# Fitting an antibody Fv to the molybdopterin synthase sulfur carrier subunit

This site on the molybdopterin synthase sulfur carrier subunit mixes aromatic side chains with acids and bases across strands and loops. A binder has to cover the greasy patches without stranding the charges between them.

Target sequence: MTLFVKFFALSRQAAGTRYLEIRLPEDATAALLMEILGERFPKLRSLSPTLKLAVNWEYADPETILRDGDEVAVIPPVAGG

Starting Fv: VH: QVQLVQSGAEVKKPGSSVKVSCKASGGTFRSPVFSWVRQAPGQGLEWMGWIAPKLGLTNYAQKFQGRVIITADESSNTAYMELNSLKSEDTAVYYCAKGLRLGGRSPDDPSPADMAIWGQGTMVTVSS VL: DIVLTQTPLSLPVSLGDQASISCRSSQSVLDRYASKNLHWYLQKPGQSPKLLIYKVSNRFSGVPDRFSGSGSGTDFTLKISRVEAEDLGVYFCSQEAPGDSITFGAGTKLELK

Predicted complex (target, then binder):
């Protein structure tokens, strides 16, 4: 399945990009996505305890099942910073 | 049906600030994004920024970064746009707009950033 | 930042004519998010803008079927099969890249000859 990941503020700085299109196995969770993002972007991993994911503009818990075409926002601890 | 009602017209002096309100009413209050767009007389549309109140997330156009503050009060379902250090070129109609909640689940669904519903506009005139 | 170039800037028509408005994006076709988030608005004289077409080709609720949108990559088109008096005004395209600002085209004024 394909996901559209967006980065904001500190997460954008840590990722070095505003946007990432990424493929994951079907029924992957938000927790798996966060783990994969931390492996791809080492600076993002150092922030990970304080990062949150929003799926389709709603906060998601780690067990949230992702669907093909989902938009995922990586939200840093300080909005607008 | 959701309606967006904005505060009334304002006349301001250069160097001052203006704060425009936008209240969403009628129907579901779950639209995640309020956008602000302005239009100078006889000109096109210029996006200023948006706020996603539930996520505590704002995004400002680079041109306005440092001069604009977009906030929201979820209890009153109201967004605010404050523009500081006003200049004559800030004379414009200021619109708020909201997308539908149906973003992201299907590539063909409206997204939260689609500006499906627009306020009536607020004329802000900056003159000495 | 995305730059949207609309052509023409002014489109004089007679009622009943077919009209075609172009919007070209500076963003490449490889950015599937940006190419899907292209929208069209109509602003009639003295009114707020109204959404016509979202995500390239989808008519918003209440929009007559004489309006159609098409395009891919960087090139997008709005067509009106038979112009009516209520269609006169300024048409704007808009686009959002993922995480980027929203950009509007400069507008195309549809007006009577």
């Amino acid at each position: 399945m394909t996901l559209f990941v967006k980065f904001f503020a500190l997460s954008r700085q840590a990722a070095g990009t505003r946007y990432l299109e990424i493929r994951l196995p079907e029924d992957a969770t938000a927790a798996l996505l966060m783990e994969i993002l931390g492996e791809r972007f080492p600076k993002l991993r150092s922030l990970s305890p304080t990062l949150k994911l929003a799926v389709n503009w709603e906060y998601a818990d780690p067990e949230t099942i992702l669907r093909d075409g989902d938009e995922v926002a990586v939200i840093p601890p300080v909005a607008g910073g | 049906q959701v309606q967006l009602v904005q505060s009334g017209a304002e006349v301001k002096k250069p160097g001052s600030s203006v704060k425009v309100s936008c209240k969403a009413s009628g129907g579901t209050f779950r639209s995640p994004v309020f956008s602000w767009v302005r239009q100078a007389p006889g000109q096109g549309l210029e996006w200023m920024g948006w706020i996603a109140p539930k996520l505590g997330l704002t995004n400002y156009a680079q041109k306005f970064q440092g001069r604009v503050i977009i906030t929201a009060d979820e209890s009153s379902n109201t967004a605010y746009m404050e523009l500081n250090s006003l200049k004559s070129e800030d004379t414009a109609v200021y619109y708020c707009a909201k997308g539908l909640r149906l973003g992201g689940r299907s590539p063909d669904d409206p997204s939260p950033a689609d500006m499906a519903i627009w306020g009536q506009g607020t004329m802000v005139t900056v003159s000495s | 930042d995305i730059v949207l170039t609309q052509t023409p800037l002014s489109l004089p028509v007679s009622l009943g004519d077919q009209a075609s408005i172009s919007c070209r994006s500076s963003q490449s076709v490889l950015d599937r998010y940006a190419s899907k988030n292209l929208h069209w608005y109509l602003q009639k004289p003295g009114q707020s803008p109204k959404l016509l077409i979202y995500k390239v080709s989808n008519r918003f609720s209440g929009v007559p079927d004489r309006f159609s949108g098409s395009g891919s990559g960087t090139d997008f088109t709005l067509k009106i099969s038979r112009v009516e008096a209520e269609d006169l005004g300024v048409y704007f395209c808009s686009q959002e890249a993922p995480g980027d600002s929203i950009t509007f085209g400069a507008g195309t004024k549809l007006e009577l000859k």

Binder residues are marked HC (heavy chain) or LC (light chain), and unmarked residues are the target's. Numbering runs sequentially along each chain. Every structure and effect on binding here was computed, not measured.

Initially, HC P32, V33, W50, A52, L55 and P112 gathered around target W57, while the LC reached K6, R18, Y19 and E21. Each candidate was built on the best design so far, called the reference.

## HC R105→Q / LC D100→E

HC R105 in CDR-H3 grazed target N56, R67, D68 and D70, and LC D100 in CDR-L3 formed a salt bridge with R18. When both swaps were introduced, predicted binding held steady.

Neither new residue kept a stable contact, but HC L57, R101 and P107 gained some. Either the bridge mattered little or those gains offset it.

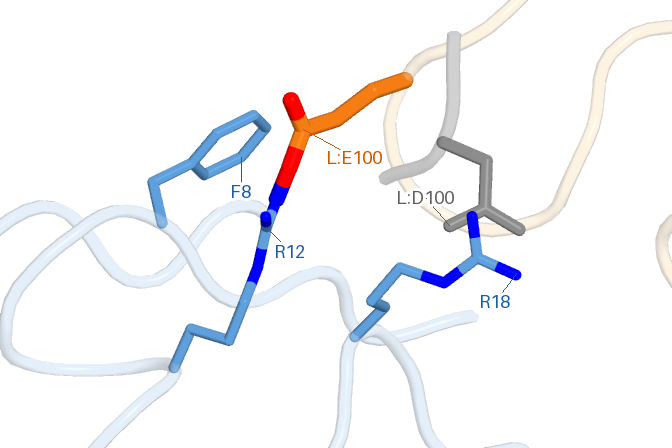
LC D100→E near target F8, R12 and R18, with the old side chain gray, the new one orange and the target blue. Each close-up shows one of several predicted models, with close polar atoms joined by dashes; the text goes by what most predictions agree on, which may be fewer bonds.

## HC L55→M / HC G104→F

HC L55 in CDR-H2 lay against target A54, W57, E58, Y59 and I75, its backbone hydrogen-bonded to Y59. HC G104 in CDR-H3 brushed N56, G69, D70 and E71. The modelled interface was likely worse than the reference's.

No reliable pose emerged. Methionine may have fitted less snugly, or phenylalanine crowded the loop, but the effects could not be separated.

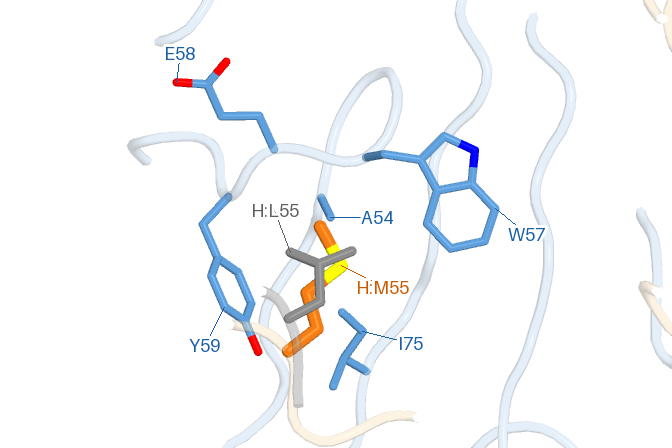
HC L55→M beside target A54, W57, E58, Y59 and I75.

## HC L57→F / LC P98→R

HC L57 in CDR-H2 rested on target F8, and LC P98 in CDR-L3 skimmed R18. Carrying these swaps, the binder was predicted to attach less firmly.

Its placement was too uncertain to read contacts. Extra bulk beside F8, or a positive charge facing R18, could have been responsible.

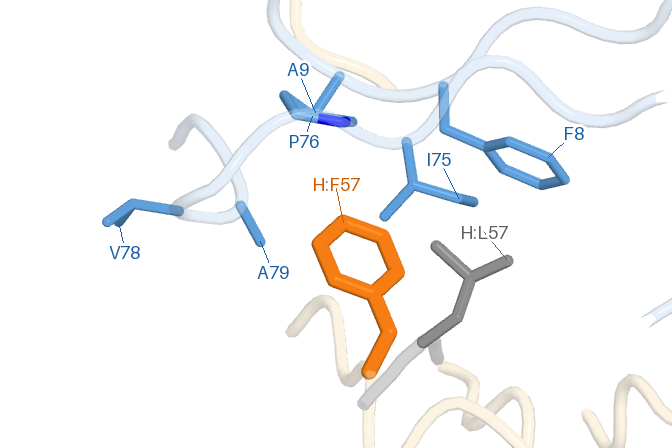
HC L57→F near target F8, I75, P76 and V78.

## HC G104→E

HC G104 lay at the fringe of target N56, G69, D70 and E71. Glutamate left the computed hold about as it was.

The new side chain found no lasting partner, suggesting that this position did not strictly need glycine.

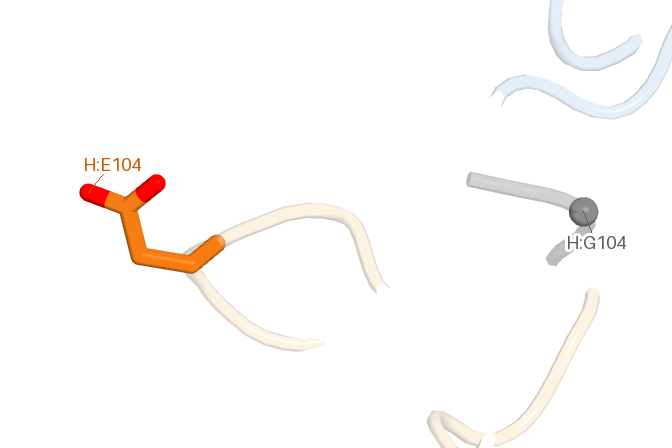
HC G104→E, with no target residue close enough to be drawn.

## HC W50→V / HC G104→W

HC W50 in CDR-H2 packed against target F8 and W57, whereas HC G104 made only glancing contact. Adding these swaps was expected to weaken binding.

No pose could be trusted. Valine probably could not replace the broad indole surface. However, both candidates with an aromatic at HC 104 had declined, so bulk there was also a suspect.

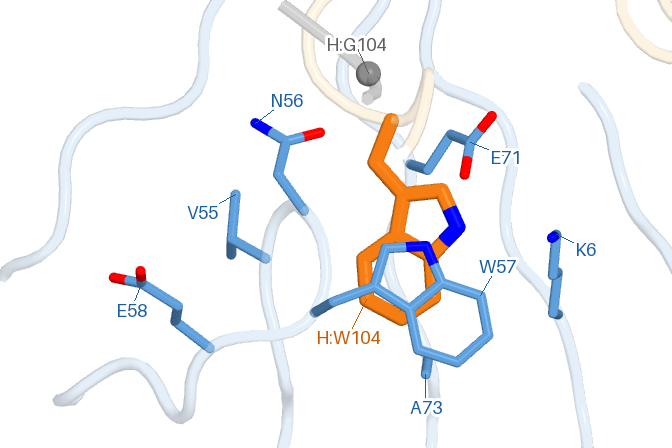
HC G104→W, overlaid on the reference pose, near target K6, N56, W57 and E71.

## LC R32→K / LC G99→E

LC R32 in CDR-L1 formed a salt bridge with target E21, and LC G99 in CDR-L3 brushed R12 and R18. With both swaps introduced, predicted binding stayed level, and the starting design remained the reference.

Lysine preserved the bridge, so either positive side chain seemed adequate. The glutamate only grazed R12, while LC P98 gained backbone hydrogen bonds to R12 and R18.

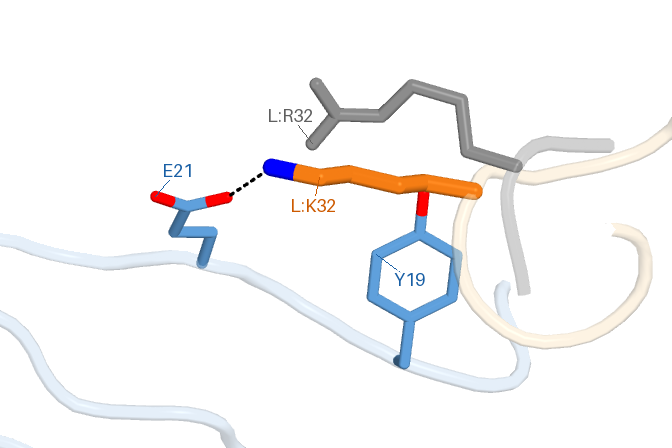
LC R32→K beside target Y19 and E21.

## HC P107→S / LC E96→R

HC P107 in CDR-H3 had no stable contact, and LC E96 in CDR-L3 lightly touched target K6. The modelled interface was likely far better, and this candidate became the reference.

The pose shifted. LC R96 formed a salt bridge with E71 despite lying near the positive K6, while HC S107 merely brushed D68. HC A113 reached W57, HC R105 hydrogen-bonded to the I65 backbone, and LC D100 lost its R18 bridge. The charge reversal offered the clearest explanation, although removing the proline may also have freed CDR-H3.

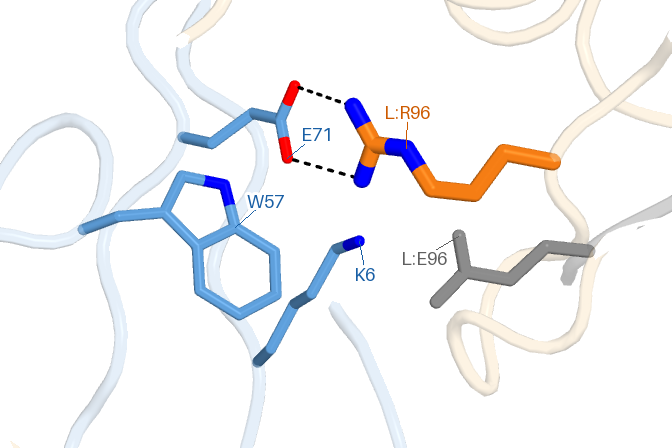
LC E96→R among target K6, W57 and E71.

## HC L57→I / HC S107→A

HC L57 now packed on target F8 and I75, and HC S107 skimmed D68. Carrying these swaps, the binder was expected to attach about as firmly, so neither was kept.

Isoleucine retained F8 but lost I75, and alanine still grazed D68. Neither the I75 contact nor the serine hydroxyl appeared essential.

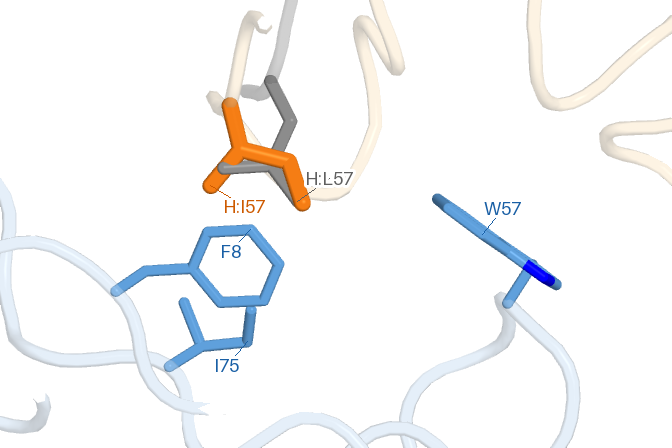
HC L57→I near target F8, W57 and I75.

## LC G99→Y

LC G99 made only slight contact with target R18. Tyrosine left the predicted hold tighter and was carried into the new reference.

It packed against K6, F8, W57, E71, V72 and A73. Its backbone hydrogen-bonded to K6, and its side chain to the backbones of N56, W57 and E71. LC D100 lost its packing on K6 and W57, while HC S111 gained a hydrogen bond to E71 and LC L30 and A97 reached Y19. This lone swap earned the credit, probably because a ring tipped with a hydroxyl could both fill space and satisfy backbone groups.

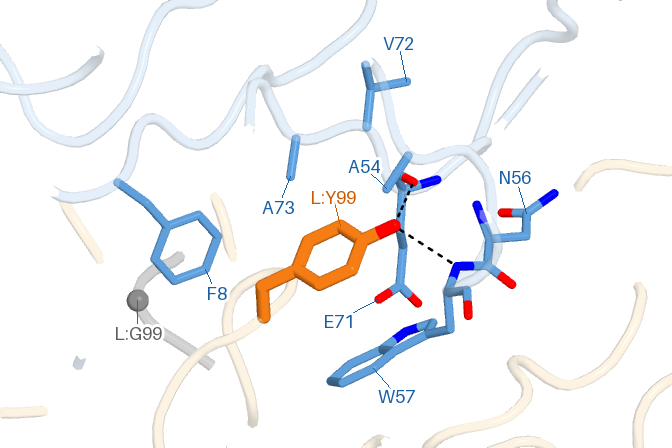
LC G99→Y among target F8, N56, W57, E71, V72 and A73.

## HC S107→Q / LC Y33→V

HC S107 rested on target D68, and LC Y33 in CDR-L1 on F4 and Y19. Adding these swaps made no clear difference to predicted binding, and the reference stood.

Valine still reached both aromatics, suggesting that a smaller hydrophobic group could serve, while glutamine only grazed D68. HC R101 gained a hydrogen bond to the N56 backbone, and HC P32 left W57.

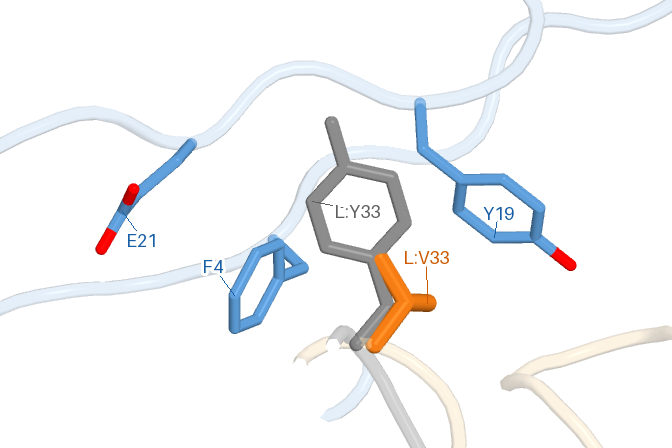
LC Y33→V beside target F4, Y19 and E21.

## LC Y33→V / LC Y99→I

LC Y33 covered target F4 and Y19, while LC Y99 packed and hydrogen-bonded between K6, W57 and E71. When both were replaced, computed binding declined.

Valine touched only F4. Isoleucine kept most of the packing and the backbone bond to K6, but could form no side-chain hydrogen bonds. Since LC Y33→V had been tolerated in another pairing, losing LC Y99 was the likelier cause.

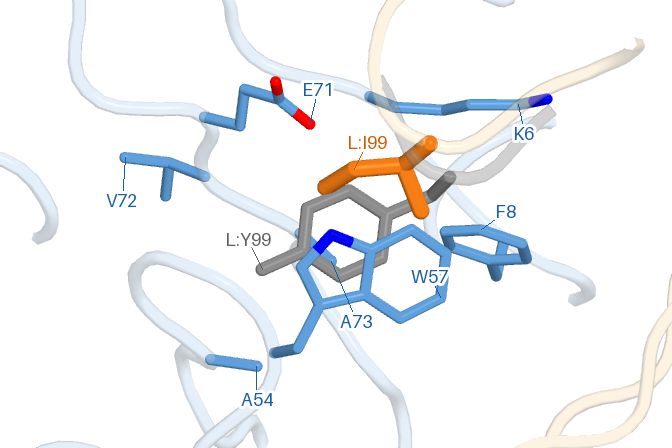
LC Y99→I among target K6, F8, W57, E71 and A73.

## HC L55→V / LC Y99→L

HC L55 spanned target A54, W57, E58, Y59 and I75, and LC Y99 sat between K6, W57 and E71. The modelled interface was likely worse than the reference's.

The shorter valine lost W57. Leucine made backbone hydrogen bonds to K6 and E71 but lost F8 and the hydroxyl's bonds. This again suggested that aliphatic packing could not replace tyrosine, though the HC swap may have contributed.

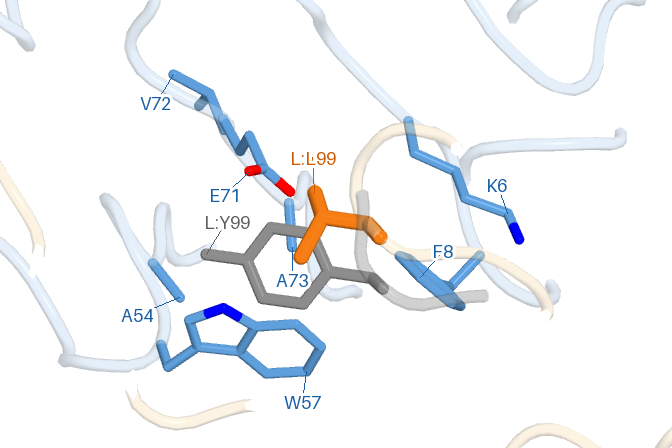
LC Y99→L among target K6, F8, W57, E71 and A73.

## HC P53→A / LC Y33→F

HC P53 in CDR-H2 had no lasting target contact, and LC Y33 lay on F4 and Y19. Carrying both swaps, the binder was predicted to attach more firmly, and this became the reference.

The pose moved again. LC F33 packed on F4, K6 and E71, LC Y99 relocated to R18 and Y19, and HC L55 lost its backbone bond to Y59. HC A53 still made no steady contact. Dropping the hydroxyl may have let the ring settle differently, or alanine may have relaxed CDR-H2; the contacts did not settle which.

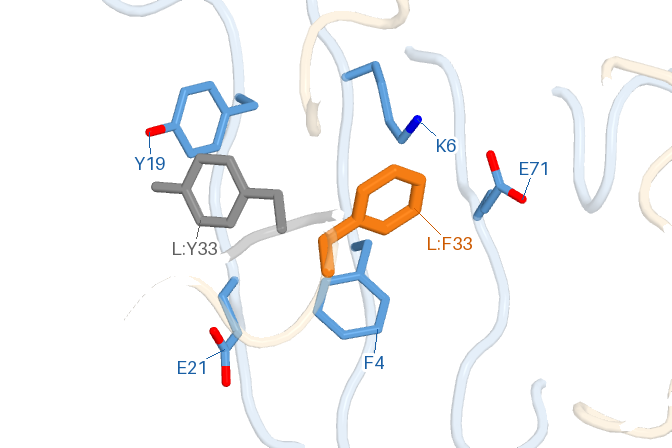
LC Y33→F near target F4, K6, Y19, E21 and E71.

## HC L55→P / LC R96→K

HC L55 covered target A54, W57, E58, Y59 and I75, while LC R96 paired with E71. These swaps left the predicted hold far looser.

Proline touched only I75, HC P112 and A113 lost W57, and HC R105 lost its bond to I65. Lysine retained the E71 bridge, so disrupted packing around W57 seemed the likelier cause, although lysine was never tested alone.

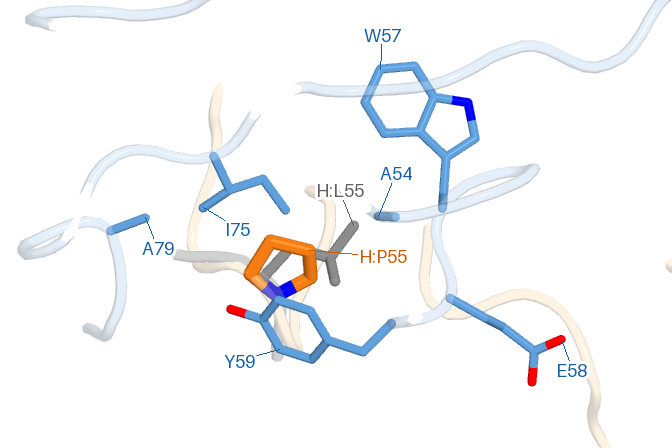
HC L55→P beside target A54, W57, E58, Y59 and I75.

## HC R30→F / LC R96→L

HC R30 in CDR-H1 formed a salt bridge with target E58, as LC R96 did with E71. Adding these swaps was expected to make binding far weaker.

Neither hydrophobic replacement kept a stable contact, and the pose shifted, with LC D100 leaving W57 and returning to R18. Removing two partners of target acids plausibly explained the drop, though their shares were unknown.

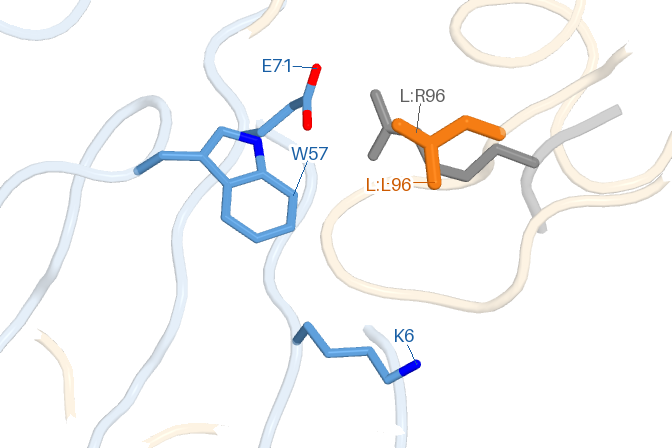
LC R96→L near target K6, W57 and E71.

## The final design

The best design carried HC P53→A / HC P107→S / LC Y33→F / LC E96→R / LC G99→Y. Its interface was modelled with confidence, and its predicted binding was far better than at the start.

Final sequence: VH: QVQLVQSGAEVKKPGSSVKVSCKASGGTFRSPVFSWVRQAPGQGLEWMGWIAAKLGLTNYAQKFQGRVIITADESSNTAYMELNSLKSEDTAVYYCAKGLRLGGRSSDDPSPADMAIWGQGTMVTVSS VL: DIVLTQTPLSLPVSLGDQASISCRSSQSVLDRFASKNLHWYLQKPGQSPKLLIYKVSNRFSGVPDRFSGSGSGTDFTLKISRVEAEDLGVYFCSQRAPYDSITFGAGTKLELK

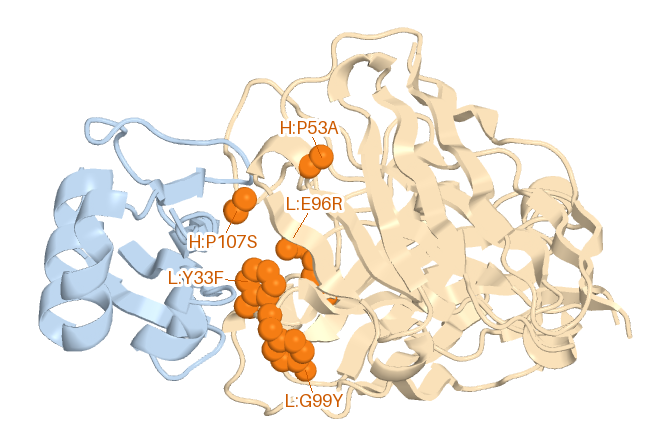
The whole final complex, with the target pale blue, the binder pale orange and side chains that differ from the start as orange spheres.

## What the predictions favored

The predictions favored hydrophobic cover for target W57, supplied by HC V33, W50, A52, L55, P112 and A113, with HC W50 and L57 covering F8. Around this core, they favored positive partners for the target's acids: LC R96 for E71, HC R30 and R101 for E58, and arginine or lysine at LC 32 for E21. HC R105 also paired with D70, and LC D100 with K6.

Tyrosine at LC 99 was the only swap shown to improve predicted binding by itself, although its partners changed with the pose. Phenylalanine at LC 33, against F4 and K6, belonged to the best combination, while HC 107 tolerated serine, alanine or glutamine.

The predictions argued against replacing HC L55, shrinking HC W50, putting aromatics at HC 104 or aliphatics at LC 99, and removing the charges facing E58 and E71. HC L57→F / LC P98→R also fared poorly. All these warnings came from paired swaps, so they were firmer for the combinations than for any single residue.